# Tuning a nanobody against a DnaJ-class chaperone

A lone tryptophan sits on a helix of our target, a DnaJ-class molecular chaperone with a C-terminal Zn finger domain from Chamaesiphon. The site around it takes in a proline-histidine loop and a short strand.

Target sequence: MKSNITLDKSYELFGLTRSASIDEIKSIYRQMAKEIHPDLNPNDVTALDRFNTLNQAYQLLLDAAQSVNNIDPEATDKATANENMDARVDGVRITYIVDPPLSPEDLQLKQEIFASLEKILRRGDFRQAVTTIDLLVRVIPNRNEIVKKQSEVYFKYAQELVNGRRQLNLARTYLKESVKLNPHDPQHWEAVNRQFNRIERLLK

Starting nanobody: QLQLVESGGGLVQAGGSMRLSCAASGTFFAIADGWHRQAPGKQRELVAKIIGRIIIYDDSVKGRFTISRDNTKNTVYLQMNSLKVEDTAVYYCAARSFGSDENGYWGQGTQVTVSS

In silico complex, binder last:
């Protein structure tokens, strides 16, 4: 009789701490599931077992995260958030790269810039949004949430340029950079590709 | 037209090291993100993938191989250390279209031969 994966091993498998958010758990699950799904690995005889183990771990982590939703988030242990998250699923090793905690100064800067960016985006000033997120990327480079925001801002600016039918070559440049910053999101690629096709029609 | 240019293969003694690289060129719509290998008489098997923040290794290369990417060059690398005779295979670079959940493009392969 095979025992099911434990909660502790499920955190290890996902490379997460007990302070992990539901959104983090879902994000990691989606990426791992895409890579080990049996339909995508038809010649790998262990793929089904690995996928089933991943799904069991995912459900345990979701259940645990829902149980602690009423707990103070500031109790998060910073030291455990510094590690790359590493997991072993039957036959493969999966690592999720975790950004280290920001210094207090960089954390405050990020929070201030994100708040300002939200206001800029709400009023539709996408050119200023680009300037704003680019400054943050220069100070805090290679940070996952900042890079994803940069991708979103670049797409919105390109979309504004296309809608105004002006600077279509610049719009194309921002579309290319946007997808390079977030290349594995199929909905994002579809949105970018629709804008490429629109530009192509407008230039005829 | 997408081109996947593999380099770095060849003959190496057991215990040695070798670095493979694969550059994707000719379009911006694809990303080189992994390595597979096929030994004679065997099915092609995953060696390593790097998808955003997720790195996947086959257990057989446990702690010996390291995958990495240079996003500006759209180039994926495989550093292979402590090579074994069992690592002898044709190594294929894998790439996918942006947003795709499967590899649709493959290099021509580079032979890695590990002698005892």
């Amino acid at each position: 009789m095979k025992s099911n994966i434990t909660l502790d091993k499920s955190y290890e498998l996902f490379g997460l701490t007990r302070s992990a958010s539901i959104d983090e758990i879902k994000s990691i699950y989606r990426q791992m599931a895409k890579e080990i799904h049996p339909d995508l690995n038809p010649n790998d005889v262990t793929a089904l077992d690995r996928f089933n183990t991943l799904n069991q771990a995912y459900q345990l982590l979701l259940d645990a995260a829902q149980s602690v939703n009423n707990i103070d988030p500031e109790a998060t242990d910073k030291a455990t958030a510094n590690e790359n998250m590493d997991a072993r699923v039957d036959g493969v090793r999966i690592t999720y790269i975790v950004d280290p905690p920001l210094s207090p100064e960089d954390l405050q800067l990020k929070q201030e810039i994100f708040a300002s960016l939200e206001k800029i985006l709400r009023r539709g000033d996408f050119r200023q949004a680009v300037t704003t997120i680019d400054l943050l990327v220069r100070v805090i480079p290679n940070r996952n949430e900042i890079v994803k925001k940069q991708s979103e801002v670049y797409f919105k600016y390109a979309q504004e340029l296309v809608n105004g039918r002006r600077q279509l070559n610049l719009a194309r440049t921002y579309l290319k950079e946007s997808v390079k910053l977030n290349p594995h999101d199929p909905q994002h690629w579809e949105a970018v590709n629709r804008q490429f096709n629109r530009i192509e029609r407008l230039l005829k | 037209q997408l081109q996947l240019v593999e380099s770095g293969g060849g003959l190496v003694q057991a215990g040695g090291s070798m670095r493979l690289s694969c550059a994707a060129s000719g379009t911006f719509f694809a990303i080189a993100d992994g390595w597979h290998r096929q030994a004679p008489g065997k099915q092609r098997e995953l060696v390593a993938k790097i998808i955003g923040r997720i790195i996947i290794y086959d257990d057989s290369v446990k702690g010996r191989f390291t995958i990495s990417r240079d996003n500006t060059k759209n180039t994926v690398y495989l550093q292979m250390n402590s090579l074994k005779v069992e690592d002898t295979a044709v190594y294929y670079c894998a790439a996918r279209s942006f947003g795709s959940d499967e590899n649709g493009y493959w290099g021509q392969g580079t032979q890695v031969t590990v002698s005892s």

All structures and binding changes here come from a model's assessment of each variant's interface, not from experiments. Each trial mutates the parent sequence, the best design so far. Numbering is sequential along each chain, not by an antibody scheme.

## 1. F29V

The predicted effect of F29V, in CDR1, is negative. F29 rests against target W189 and F196, and with valine the nanobody cannot be placed reliably. The shorter side chain probably cannot span these aromatic rings, so F29 stays.

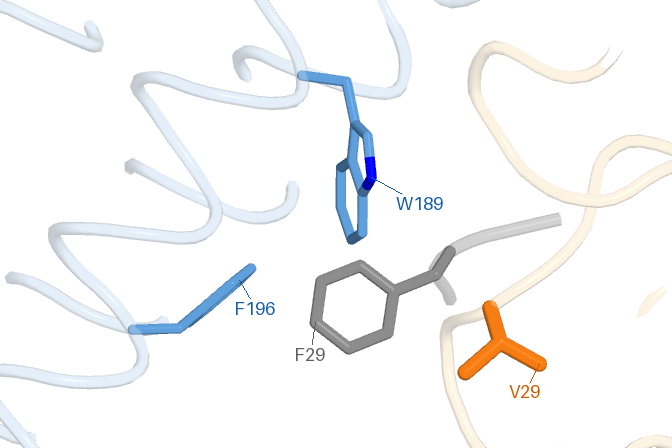
F29V beside target W189 and F196, with the old side chain gray, the new one orange and target residues blue. Dashes in these pictures mark polar contacts in a single prediction; the text counts only contacts that most of the models share.

## 2. R53Y

R53Y, in CDR2, is predicted to be strongly deleterious. R53 lies against target Y96, I97 and N144, pairs its backbone with I97 and forms a salt bridge with D99. The tyrosine variant has no dependable binding mode, plausibly in part because a neutral ring cannot replace that charge pair.

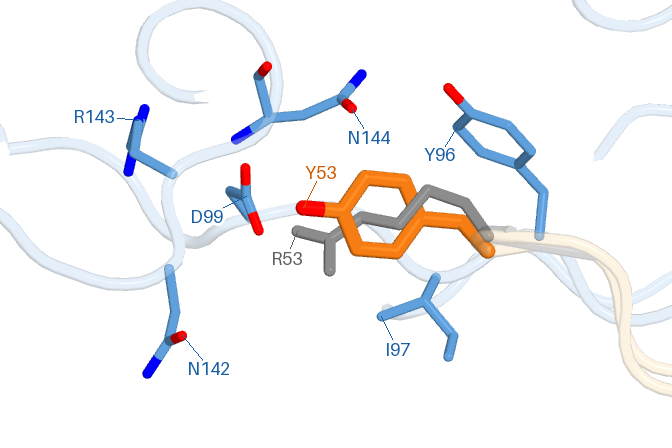
R53Y laid onto the parent's pose, near target Y96, I97, D99 and N144.

## 3. G99L

In CDR3, G99L has a large negative predicted effect. The glycine makes a backbone hydrogen bond with target P183, whereas leucine leaves the complex unresolved. Such a close backbone approach may leave no room for a bulky side chain.

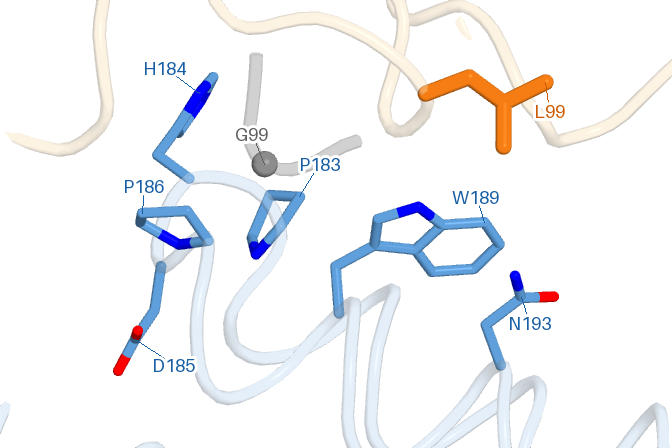
G99L overlaid on the parent's pose, with target P183, H184, P186 and W189.

## 4. Y57I

Y57I, in CDR2, is predicted to be neutral and is not kept. Both residues hydrogen bond to target R93 backbone to backbone, which needs no particular side chain. Isoleucine adds packing against R93, and binder D33 gains a hydrogen bond to target H184. However, binder K62 now sits near the like charge of R93, perhaps offsetting those gains.

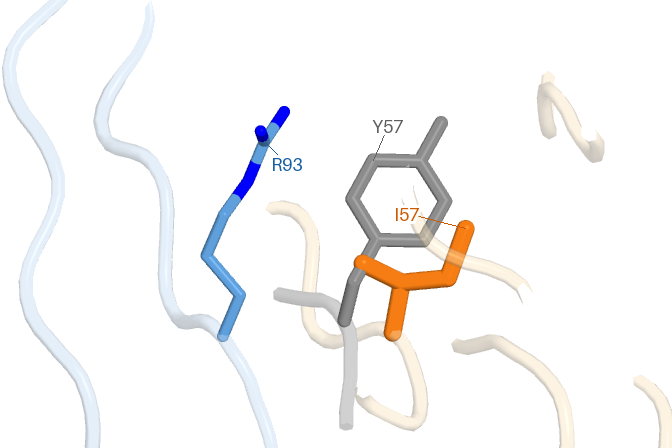
Y57I next to target R93.

## 5. I31M and R53Y

Pairing I31M in CDR1 with R53Y is predicted to be highly deleterious. In the parent sequence, I31 touches target P183 and H184 while R53 bridges to target D99. The double mutant has no trustworthy placement. Since R53Y does similar damage alone, we learn little about methionine.

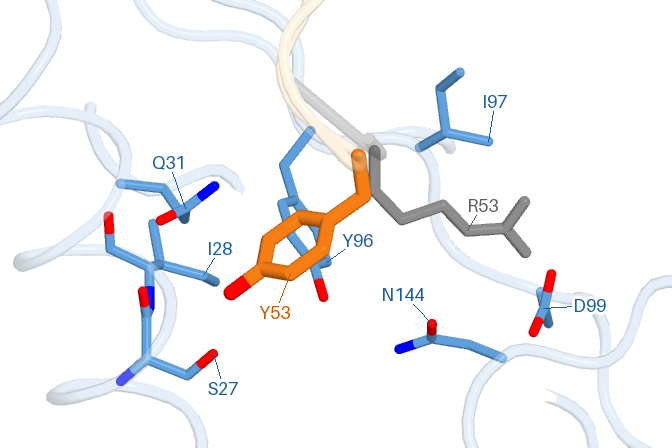
R53Y from the double mutant, laid onto the parent's pose near target Y96, I97, D99 and N144.

## 6. D101S

For D101S, in CDR3, the predicted effect is positive, and this variant becomes the parent sequence. D101 lies against target L40, whereas serine makes no stable contact. The pose shifts, and binder F29 leaves target F196. Removing a charge from beside a hydrophobic leucine may help, since carboxylates are costly to strip of water.

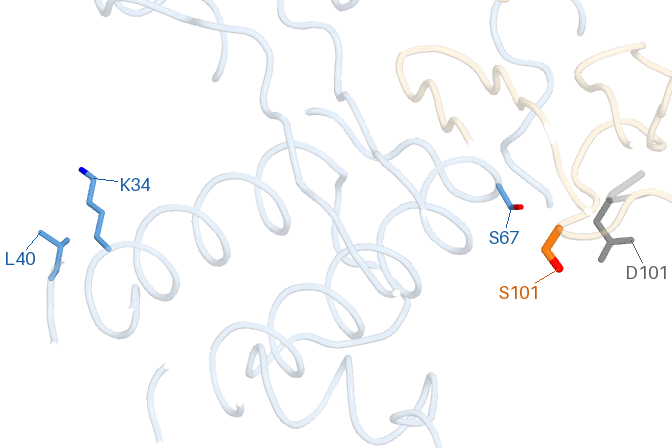
D101S with target K34, L40 and S67.

## 7. I51E and G52A

Together, the CDR2 mutations I51E and G52A are predicted to be deleterious. Glutamate rests on target H184 as isoleucine does, and A52 turns glycine's glancing contact with H184 into a backbone hydrogen bond. Meanwhile, binder G99 loses its bond to target P183. That loss or a partly buried glutamate could be responsible, but the two mutations cannot be judged separately. Neither is kept.

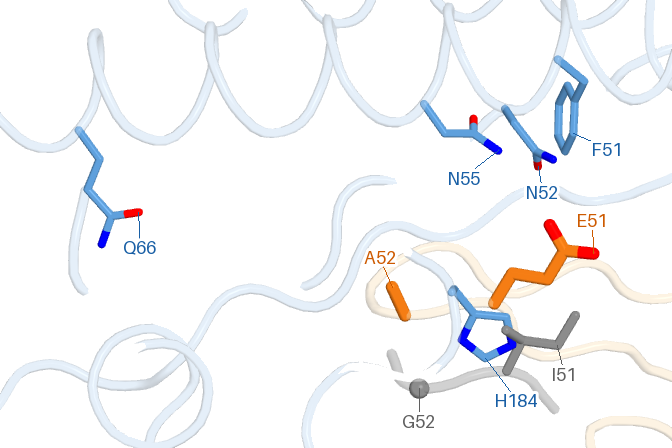
I51E and G52A with target F51, N52, N55, Q66 and H184.

## 8. F98I

F98I, in CDR3, has a negative predicted effect. The phenylalanine covers target V179, P183 and W189, while isoleucine reaches only W189. The nanobody shifts and its G99 loses the backbone bond to target P183, apparently with nothing to compensate.

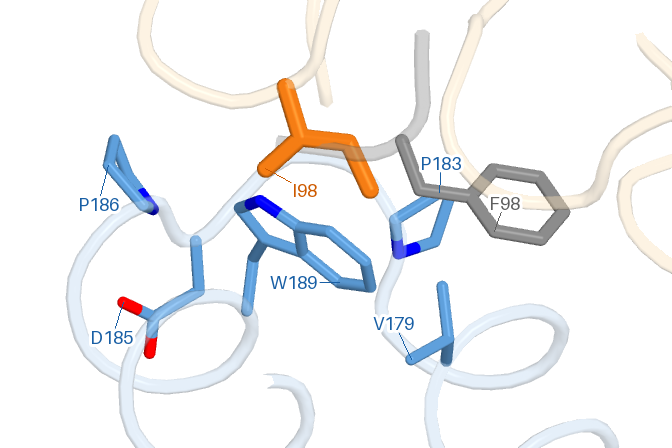
F98I among target V179, P183, P186 and W189.

## 9. F98M

At the same position, F98M is predicted to be neutral, leaving the parent sequence unchanged. Methionine retains target V179 and W189, gives up P183 and adds a backbone hydrogen bond to W189. In the shifted pose, binder G99 again loses its bond, but binder F29 regains target F196 and binder D33 bonds to target H184. Gains and losses seem to cancel.

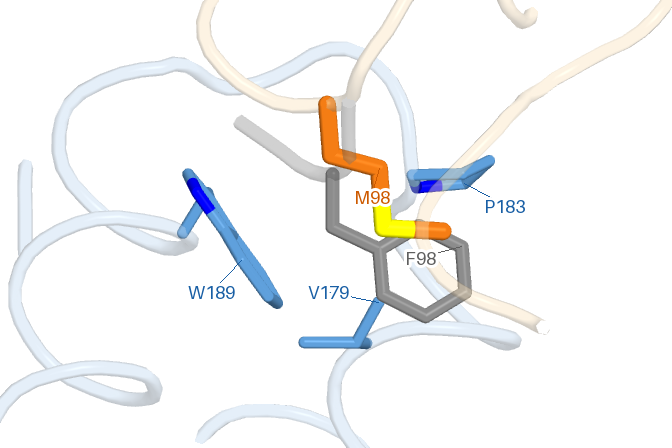
F98M with target V179, P183 and W189.

## 10. R53V

The predicted effect of R53V is strongly negative. Besides its packing, backbone pairing and salt bridge to target D99, the arginine now hydrogen bonds to the backbone of target N142. Valine has neither its reach nor its charge, which may be why no convincing complex emerges.

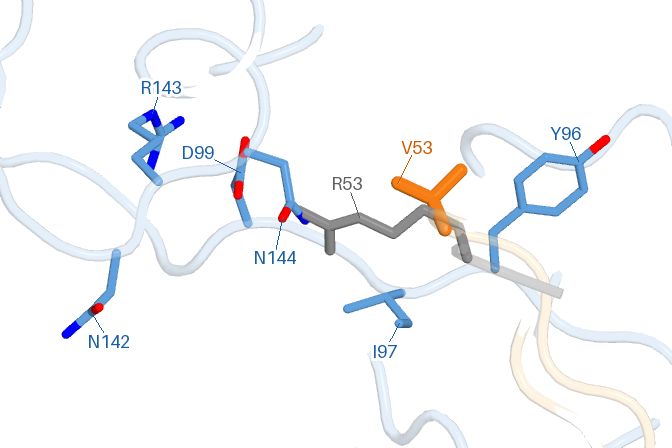
R53V near target Y96, I97, D99, N142 and N144.

## 11. R96L

R96L, in CDR3, is predicted to be severely deleterious. Binder R96 only grazes target H184, yet the leucine variant cannot be positioned with confidence. The contacts do not explain this, though the arginine might support the shape of CDR3.

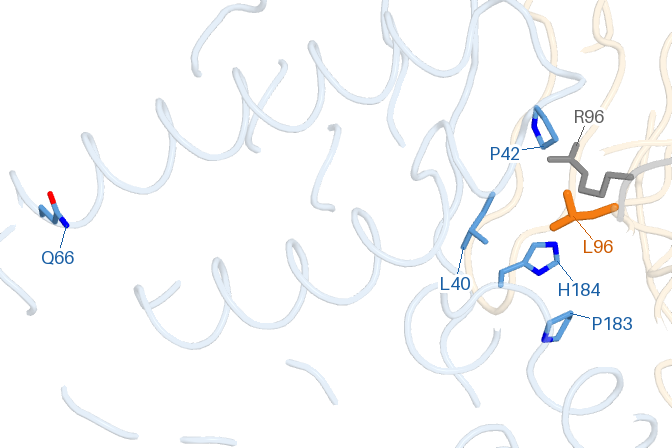
R96L with target L40, P42, P183 and H184.

## 12. R53W

R53W carries a negative predicted effect, milder than tyrosine or valine. In a shifted pose, tryptophan keeps the backbone bond to target I97 and leans on target N144 and K148, while binder D33 bonds to target H184. Contacts with target Y96, D99 and N142 disappear. The broad ring appears to recover only part of what arginine supplies, so R53 stays.

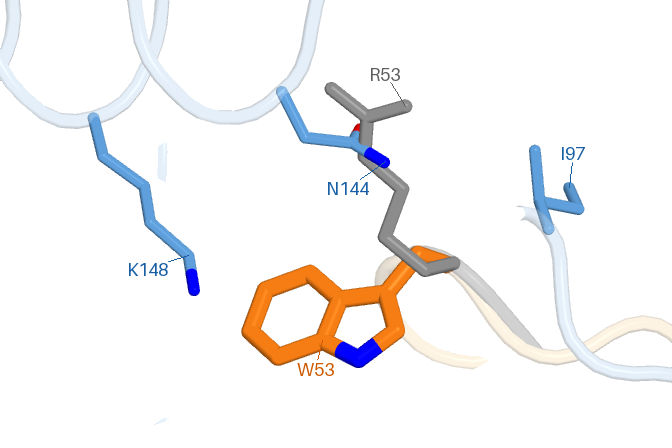
R53W with target I97, N144 and K148, the old binder laid onto the new pose.

## 13. G52D and Y57E

G52D and Y57E, both in CDR2, are jointly predicted to be beneficial and enter the parent sequence. Where glycine merely brushes target H184, D52 bonds to it through the backbone and forms a salt bridge with target K148. E57 keeps the backbone pairing with target R93 and adds packing against it.

Elsewhere, binder F29 meets target F196, binder D33 bonds to target H184, and binder I54 touches target H37. Both new acids sit by basic target residues, a plausible source of the gain, though this trial cannot divide the credit.

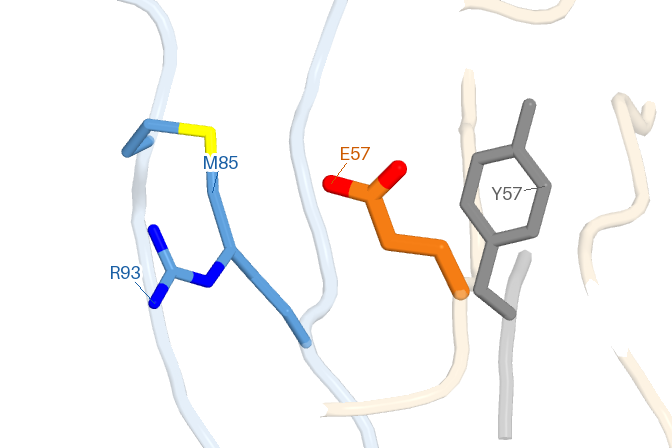
Y57E beside target M85 and R93.

## 14. D52N

D52N is predicted to be deleterious, so aspartate stays. Asparagine preserves the backbone bond to target H184 but loses the salt bridge to target K148. Binder F29, I31 and I54 also lose packing on target F196, H184 and H37, respectively, while binder K62 gains it on target R93. Because the two side chains are so alike in shape, the comparison suggests that the charge matters.

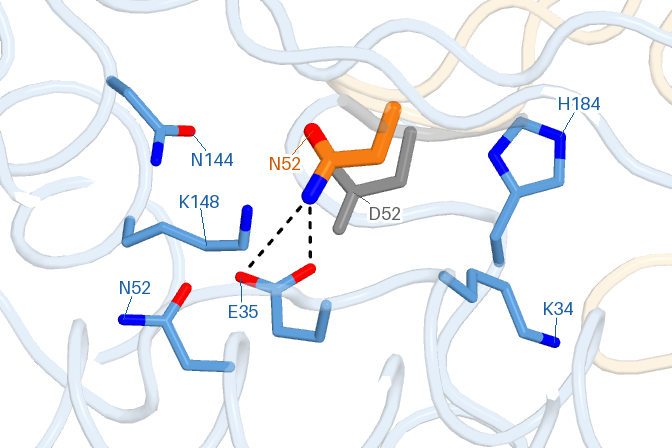
D52N with target N144, K148 and H184.

## 15. F98A

With F98A, the predicted effect is positive, and the mutation is kept. Alanine gives up target V179 and P183 but still touches W189 and gains a backbone hydrogen bond to it. Binder framework residues K62 and N71 settle against target R93 and P183, respectively, while binder I54 leaves target H37 and F51.

Size alone cannot explain this position. Alanine and methionine both make the W189 hydrogen bond and isoleucine does not, so that bond may help compensate for the missing ring.

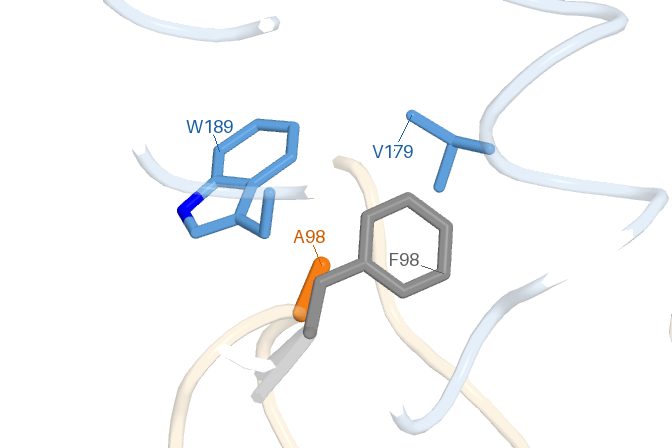
F98A with target V179 and W189, the old binder laid onto the new pose.

## What this target wants

The best design carries G52D, Y57E, F98A and D101S. Its modelled interface is confident, and its predicted binding is far better than that of the starting nanobody.

Final sequence: QLQLVESGGGLVQAGGSMRLSCAASGTFFAIADGWHRQAPGKQRELVAKIIDRIIIEDDSVKGRFTISRDNTKNTVYLQMNSLKVEDTAVYYCAARSAGSSENGYWGQGTQVTVSS

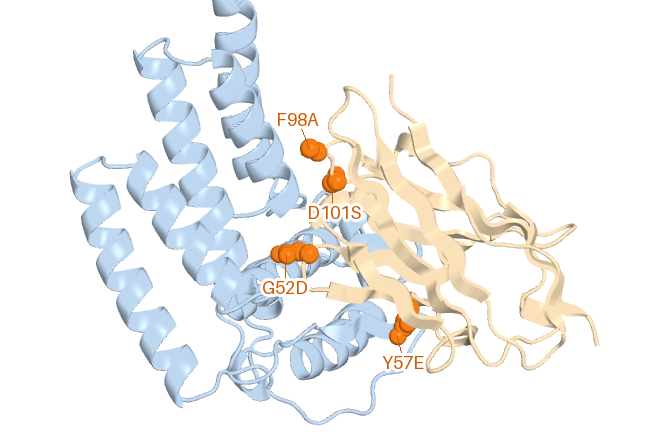
The final complex, with the target pale blue, the binder pale orange and side chains that differ from the start as orange spheres.

The predictions favor a binder that pairs its backbone with the target's strand and flanking residues: R53, I55, E57 and D59 bond to target I97, T95, R93 and G91. Complementary charges accompany that pairing. Arginine at 53 meets target D99, and aspartate at 52 meets target K148. Glutamate at 57 bridges to target R93 in the final model, although its own contribution is never isolated.

Around target W189, the predictions favor phenylalanine at binder position 29 and alanine, with its backbone hydrogen bond, at 98. Binder I31, D33 and I51 gather around target H184, and neutral serine is preferred to aspartate at binder position 101.

The changes to avoid in the binder, by these predictions, are replacing R53, neutralizing D52, shrinking F29 to valine, putting isoleucine at 98, combining I51E with G52A, and placing leucine at either 96 or 99.